Student: The target is a Hint domain-containing protein from Bacteroidota: MKKISIKDVIDFRRKSPKSKQSFALNLKLSKEKVKTEDGGNYWISTTSAVSESYKISDIQPIIDKKDILAEKHEETDYRLTKLMYKRNIEILDTCEKFDFNKWKPSKEIKFLRKHKNYSILTINGLDIQVTPNHIFSFKKDHIENIGAIWFIAKLDGLKKEELGMFADILYRYLHLYYSEKYTISPQYCIAVDLVNGFDINYLQFKKGKIEKILDSTINEIRKLIQ

The starting minibinder is: KSKKSKKKLTKEEKKARKERAKKQMREVMKAEAEEDDDDDDDDEEQRKEQAEDDLSDLEQFVEREVEKEVEEEEEERRRRRRR

Computed backbone of the complex, before any changes:
Amino acid sequence: MKKISIKDVIDFRRKSPKSKQSFALNLKLSKEKVKTEDGGNYWISTTSAVSESYKISDIQPIIDKKDILAEKHEETDYRLTKLMYKRNIEILDTCEKFDFNKWKPSKEIKFLRKHKNYSILTINGLDIQVTPNHIFSFKKDHIENIGAIWFIAKLDGLKKEELGMFADILYRYLHLYYSEKYTISPQYCIAVDLVNGFDINYLQFKKGKIEKILDSTINEIRKLIQ
Amino acid sequence: KSKKSKKKLTKEEKKARKERAKKQMREVMKAEAEEDDDDDDDDEEQRKEQAEDDLSDLEQFVEREVEKEVEEEEEERRRRRRR
């Protein structure tokens, strides 16, 4: 079966019953959607600017990207393209106000290289793509700790339970691939909703009144495949 | 035939309009990617996977905006006929 993303899980939950059945059938048959070679980069330029600003603790990448998008917005007469640039600029306006240091456990963190082989987590026979923007280690009381952060832009933003799925799977991902060498830091398994400007970490997810919908949704998909 | 806008679109015509808009938007995004992507400080494979993941949002955005356009055109025709 084809791997899916957490965004696919969210899209599935938002679908009508008929569309849910079509999603499951396409997944069972391993059908690929019609894919362009480079189409679909609706958010990636914006998300990458935020990711870089976090990494270097400097909003300049966000400012630079806003300027580029503003120029492109003025250069096109096509309504859909203008609206796309405007929405990305609005997201960057929100992100410019972030306190990125609240998502860093110390000033001396080490950003780890991501391994191609560490990108899949399997739940109930479904392979889920897990690609946080950064994975980082830090020492606390002479113990090597690890965390991860994921910046998410999704059409219409995310509900707290949807954002919670990202924090949940980040923790499980780090446990799967890194727990032999590192202590997983639940407060630094962080998901950020760029559209609404909210964030959640795994500690808040576990202790909060946040509905846990990842496994139940995966189970629903599995039932429709059978 | 200048009067095609007076008729309510069939499902097939609406679908075709949505697919043309999606194709146009994908070409815009392809051209933007070819110009320059200053975001290549991470694994290229991760960037490709994220771009595929964002395709669903692009398509949903286009479908909504085309649906809005069709509905506004149909409502405007109804208002003109009643006047």
């Amino acid at each position: 079966m084809k791997k899916i993303s957490i965004k696919d899980v969210i899209d599935f939950r938002r679908k009508s019953p008929k569309s849910k059945q079509s999603f499951a059938l396409n997944l069972k048959l391993s059908k690929e959607k019609v894919k362009t070679e480079d189409g679909g980069n609706y958010w990636i330029s914006t998300t990458s600017a935020v990711s870089e600003s976090y990494k270097i603790s400097d909003i300049q990448p966000i400012i630079d990207k806003k300027d580029i998008l503003a120029e492109k917005h003025e250069e096109t007469d096509y309504r859909l393209t203008k609206l796309m640039y405007k929405r990305n600029i609005e997201i960057l306006d929100t992100c410019e106000k972030f306190d990125f240091n609240k998502w860093k456990p110390s000033k001396e963190i080490k950003f780890l290289r991501k391994h191609k082989n560490y990108s899949i987590l399997t739940i109930n026979g479904l392979d889920i793509q897990v690609t946080p923007n950064h994975i980082f280690s830090f020492k606390k009381d002479h113990i090597e700790n690890i965390g991860a952060i994921w910046f998410i832009a999704k059409l219409d933003g995310l509900k707290k339970e949807e954002l919670g799925m990202f924090a949940d799977i980040l923790y499980r991902y780090l446990h799967l691939y890194y727990s032999e060498k590192y202590t997983i830091s639940p407060q630094y398994c962080i998901a950020v909703d760029l559209v609404n400007g909210f964030d959640i970490n795994y500690l808040q997810f576990k202790k909060g009144k946040i509905e846990k919908i990842l496994d139940s949704t995966i189970n629903e998909i599995r039932k429709l495949i059978q | 035939k200048s009067k095609k806008s007076k008729k309510k679109l069939t499902k097939e015509e609406k679908k075709a309009r949505k697919e043309r808009a999606k194709k146009q938007m994908r070409e815009v995004m392809k051209a933007e990617a070819e110009e320059d992507d200053d975001d290549d400080d991470d694994d290229e494979e991760q960037r490709k996977e994220q771009a595929e993941d964002d395709l669903s949002d692009l398509e949903q955005f286009v479908e909504r905006e085309v649906e809005k356009e069709v509905e506004e055109e149909e409502e405007e025709r109804r208002r003109r006929r009643r006047r």

All structures and binding outcomes here are computed predictions, not measurements.

What is the verdict on D41S/D57F/R64G/E65R: tighter, looser or the same?

Tutor: Looser, by prediction. Binder Asp57, Arg64 and Glu65 give up salt bridges to target Lys154, Asp156, Arg79 and Arg87, and the new Arg65 puts positive charge beside Arg79. Poorer charge pairing probably hurts. Binder loop position 41 stays unengaged.

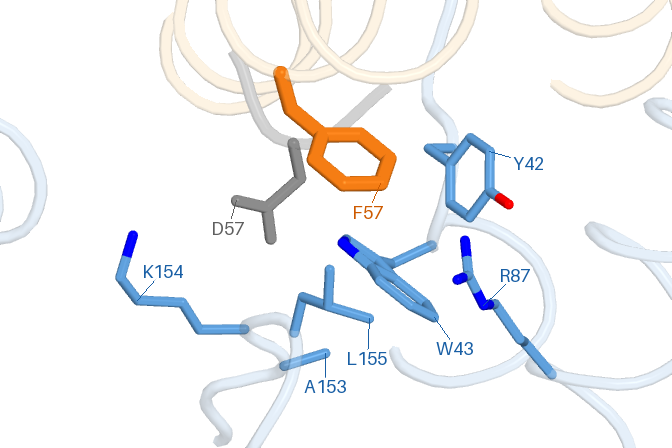
D57F by target Tyr42, Lys154 and Leu155, with the old side chain gray, the new orange and target residues blue. Only one of the repeated predictions is pictured each time, with dashes for its possible hydrogen bonds; the description keeps to bonds found in a majority of the models.

Student: Is E32T/E45Y/D54L/E65Q an upgrade?

Tutor: No, a predicted downgrade. The binder shifts, and its Tyr45 hydrogen-bonds to target Ser119 and Gln129. That apparently cannot compensate for removing three acids that paired with target Lys72, Lys7, Arg79 and Arg87.

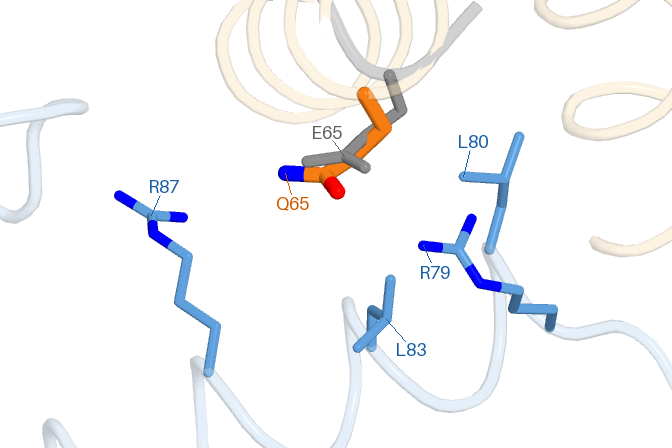
E65Q by target Arg79, Leu80, Leu83 and Arg87.

Student: Does E35F outperform the template, still our starting design?

Tutor: No, predicted performance is on par. The binder's first helix loses a salt bridge to target Lys72, and phenylalanine finds no partner. Perhaps binder Glu32, which also pairs with that lysine, suffices.

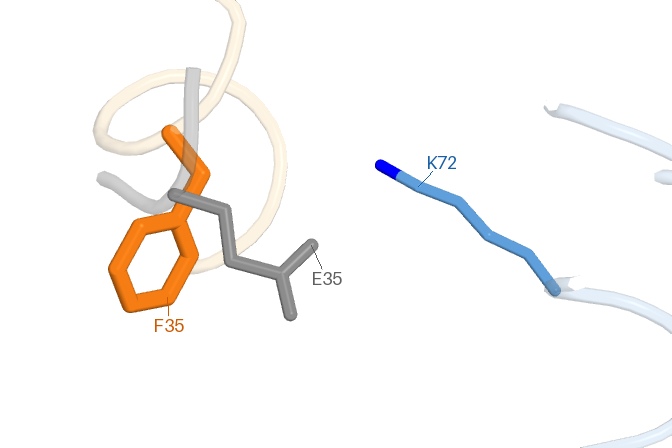
E35F by target Lys72.

Student: Tighter, looser or the same for E35D/Q46F/D57W/E69W?

Tutor: Looser in the model. Binder Asp35 still pairs with target Lys72, but the aromatics trade polar links to target Pro132, Lys154 and Arg79 for broader packing. The binder shifts and loses its hold on target Tyr78, possibly displaced by the added bulk.

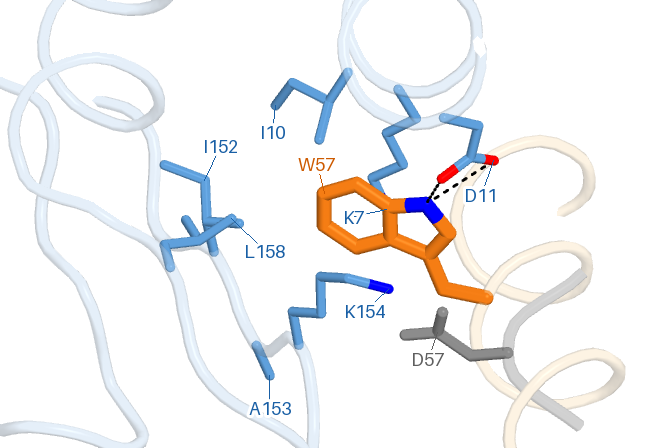
D57W by target Lys7, Asp11 and Lys154.

Student: Would E32D be an upgrade?

Tutor: Yes, a predicted upgrade, and it becomes the template. This shorter acid in the first helix keeps the salt bridge to target Lys72 and adds a hydrogen bond to target Tyr85. Its reach seems to suit both partners.

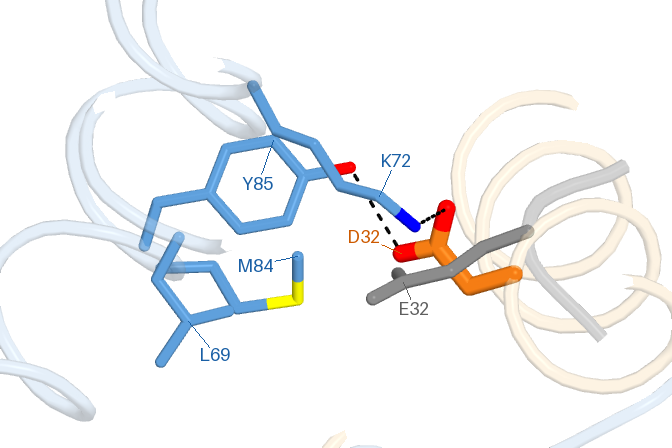
E32D by target Lys72 and Tyr85.

Student: Is it correct that D40Y/D42N/K48E/E52N outperforms this template?

Tutor: No, it is modelled as on par. The binder's loop swaps Asp42's salt bridge to target Arg113 for Tyr40's packing against target Glu52, perhaps an even trade. Binder Glu48 and Asn52 make little or no contact.

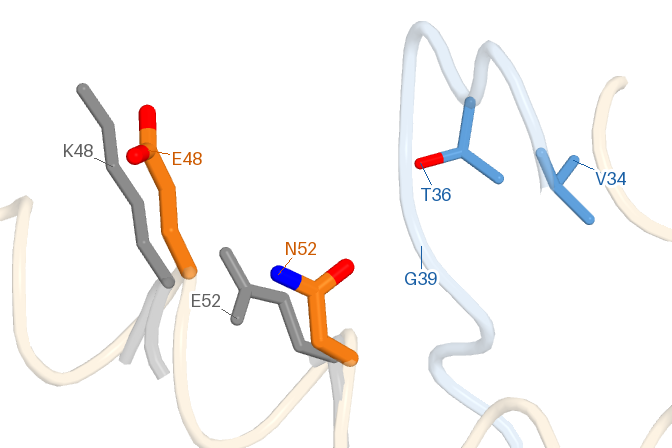
K48E/E52N by target Val34, Thr36 and Gly39.

Student: Your verdict on L58M?

Tutor: The same predicted binding. Leu58, in the binder's second helix, rests against target Tyr42, whereas methionine has no lasting contact. That packing appears dispensable here.

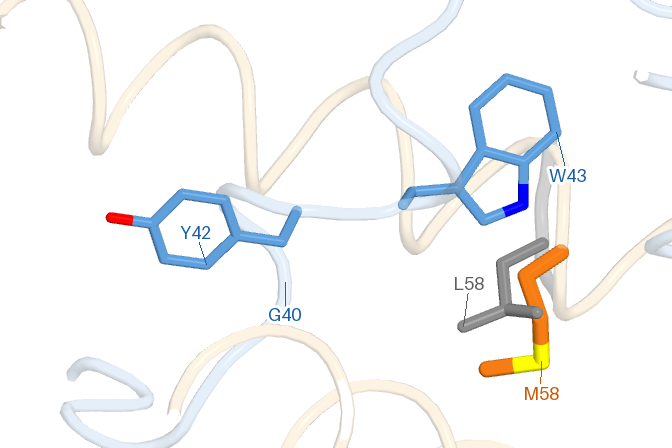
L58M by target Gly40, Tyr42 and Trp43.

Student: Is Q24R/E52K/F61M an upgrade?

Tutor: Yes, a computed upgrade, and all three mutations join the template. Binder Arg24 keeps glutamine's contact with target Tyr78, while Lys52 lets go of target Thr36. Binder Met61 retains target Tyr42 and Leu83 from phenylalanine's wider footprint. Flexible methionine may fit this hydrophobic patch better, but this design cannot separate the three.

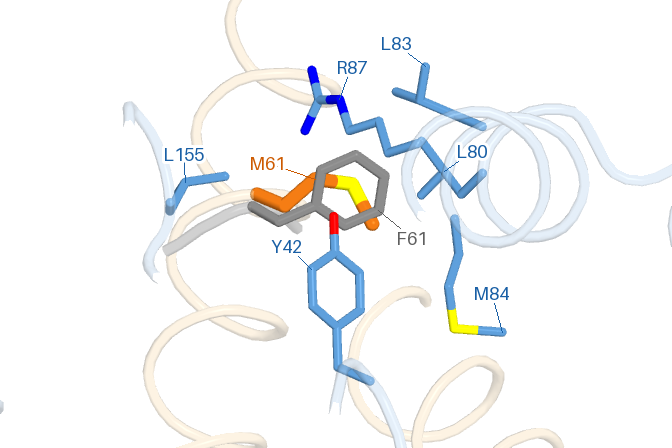
F61M by target Tyr42, Leu80, Leu83 and Leu155.

Student: Does R47H/E49A/S56R/L58M outperform that template?

Tutor: Yes, it is predicted to, and all four carry forward. Binder Ser56 hydrogen-bonds to target Asp11; arginine instead reaches target Ser5 and forms a salt bridge with neighboring Asp8. Binder Ala49 gives up a bridge to target Lys3 and meets target Thr131, while binder His47 and Met58 are largely unengaged. The new charge pair plausibly helps, though the binder also repositions.

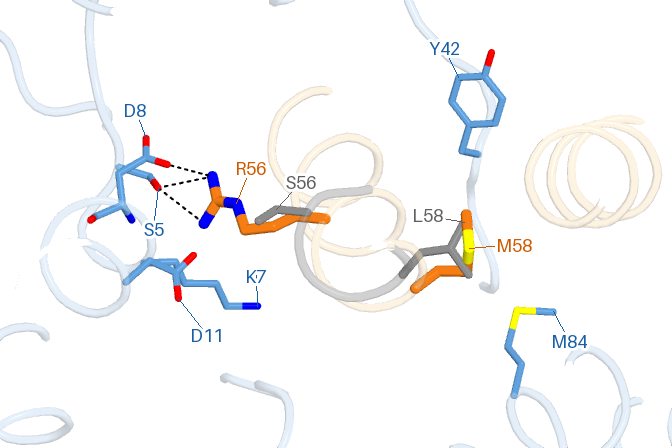
S56R/L58M by target Ser5, Asp8, Tyr42 and Met84.

Student: Is binding tighter, looser or the same with D36E?

Tutor: The same, by prediction. Either acid in the binder's loop pairs with target Lys65. Glutamate adds a hydrogen bond to target Ser45, without evident benefit.

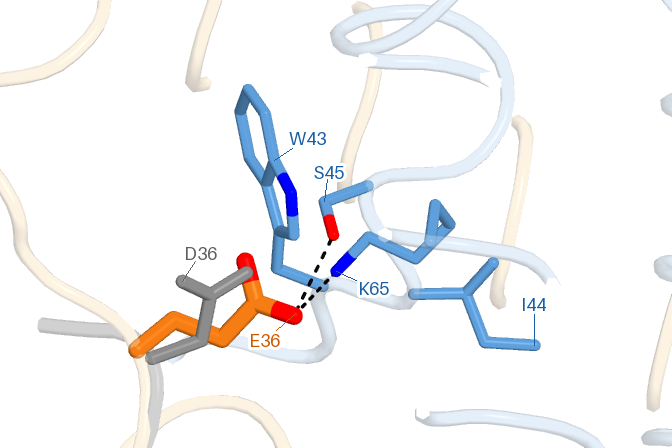
D36E by target Ser45 and Lys65.

Student: Does M61F count as an upgrade?

Tutor: No, a predicted downgrade. The ring adds contacts with target Tyr42, Leu80 and Arg87 but leaves Met84, and binder Asp53 loses its salt bridge to target Lys7. This single mutation shows that the template favors methionine, perhaps because a rigid ring changes how the helix sits.

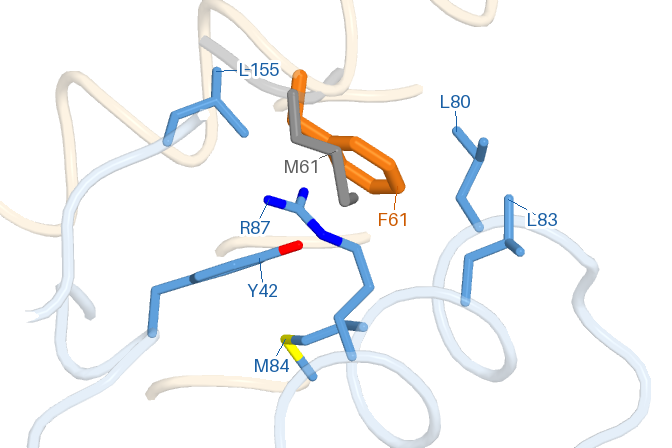
M61F by target Tyr42, Leu83, Met84 and Leu155.

Student: Is it correct that M29F/A49L/D53Y/R56H outperforms the template?

Tutor: No, it is predicted to underperform by a wide margin. Binder Phe29 extends its packing to target Gly40 and Asn41, and binder Leu49 meets target Gln129. However, the binder shifts, and its positions 53 and 56 lose their salt bridges to target Lys7 and Asp8, a likely cost.

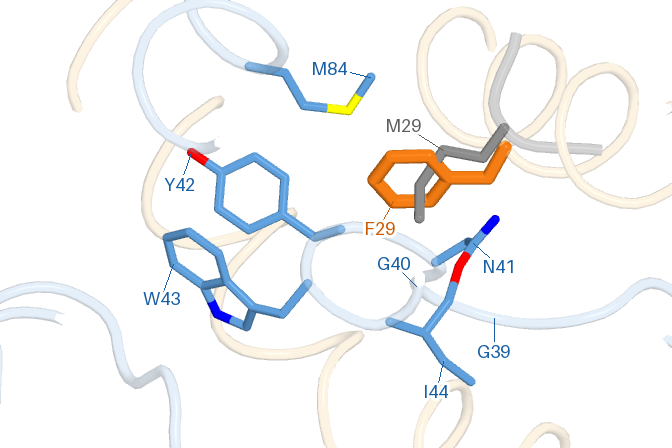
M29F by target Gly40, Asn41, Tyr42 and Met84.

Student: What is the verdict on Q46N?

Tutor: The same expected binding. Both amides lie against target Thr131. Asparagine also hydrogen-bonds to the backbone of target Pro132, which does not translate into a gain.

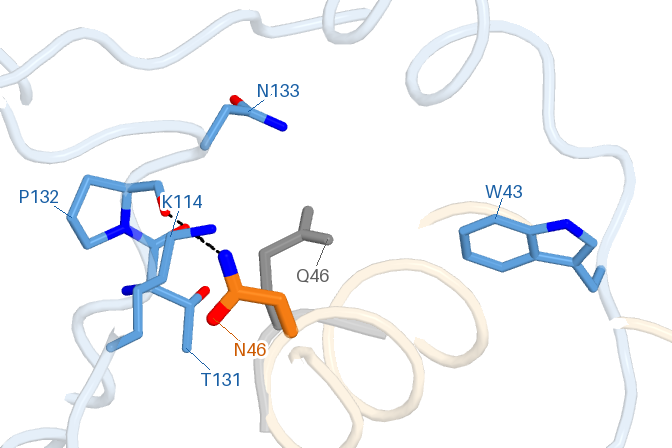
Q46N by target Thr131 and Pro132.

Student: Is L55Y an upgrade?

Tutor: No, more of a sidegrade in the predictions. Binder Leu55 touches target Tyr42, while tyrosine settles on nothing. New contacts elsewhere, including binder Met29 with target Gly40 and Asn41, may offset the losses.

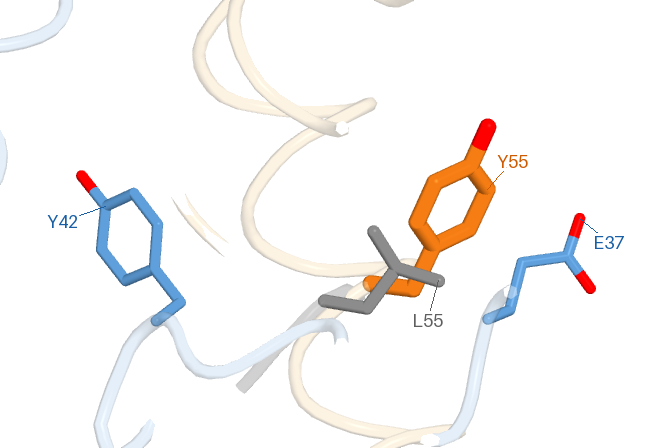
L55Y by target Glu37 and Tyr42.

Student: Does M25Q/K30Q/D54Y/M58E outperform the template?

Tutor: No, it underperforms in the model. Binder Met25 nestles among target Tyr78, Leu80, Thr81 and Met84; glutamine hydrogen-bonds there but loses Tyr78 and Met84. That lost hydrophobic packing may outweigh what binder Gln30, Tyr54 and Glu58 gain with target Tyr42, Trp43 and Arg87, respectively.

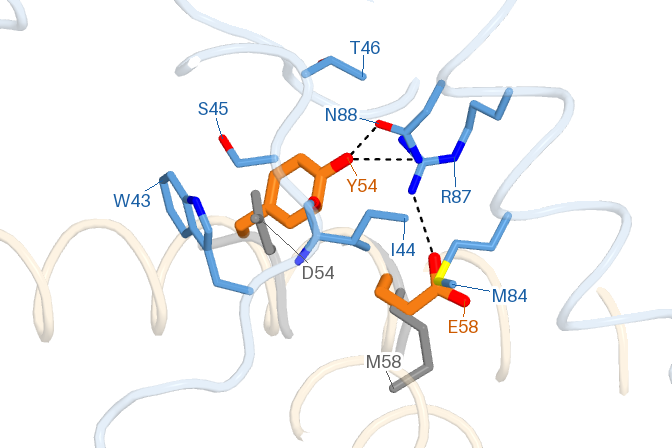
D54Y/M58E by target Trp43, Met84, Arg87 and Asn88.

Student: Tighter, looser or the same for A51S/D54K/R64H?

Tutor: Looser, as computed. Binder Ser51 only grazes the target, like the alanine before it, and Lys54 gains a hydrogen bond to target Ser45. Binder His64 lacks arginine's salt bridge to target Asp156 and most of its contact with adjacent Leu155, which may explain the decline.

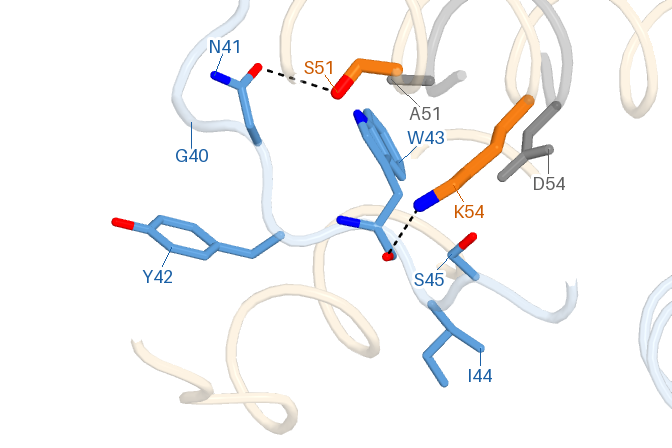
A51S/D54K by target Asn41, Trp43, Ile44 and Ser45.

Student: Which design is best overall?

Tutor: The one carrying Q24R/E32D/R47H/E49A/E52K/S56R/L58M/F61M. It is predicted to bind far better than the start, with a confidently modelled interface: KSKKSKKKLTKEEKKARKERAKKRMREVMKADAEEDDDDDDDDEEQHKAQAKDDLRDMEQMVEREVEKEVEEEEEERRRRRRR

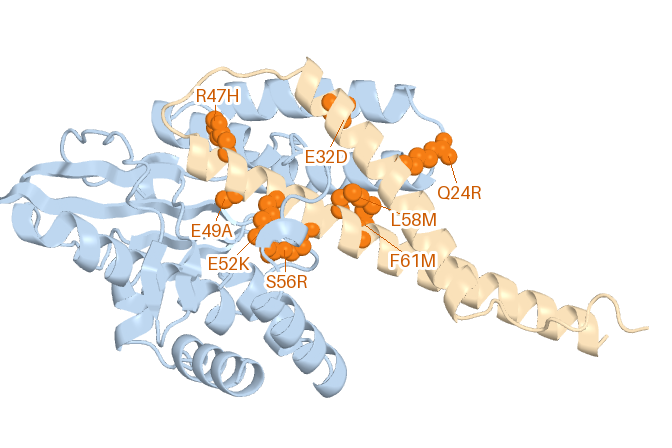
The final complex, with the target pale blue, the binder pale orange and mutated side chains as orange spheres.

Student: What does this target want from a binder?

Tutor: The predictions favor hydrophobic packing surrounded by matched charges. Binder Met25, Met29 and Met61 cover target Tyr42, Tyr78, Leu80, Leu83, Met84 and Leu155. Single mutations give the clearest preferences: methionine over phenylalanine at binder position 61, and aspartate over glutamate at 32, where it meets target Lys72 and Tyr85.

Along the binder's second helix, the favored pattern is acids at 53 and 57 for target Lys7, acids at 65 and 69 for target Arg79, and arginines at 56 and 64 for target Asp8 and Asp156. Binder positions 35, 36, 46, 55 and 58 tolerate the single mutations tried.

The predictions discourage trading those second-helix charge pairs for aromatic bulk, placing positive charge beside target Arg79, or making binder Met25 polar, though these lessons come from combined mutations. More contacts alone do not ensure better predicted binding.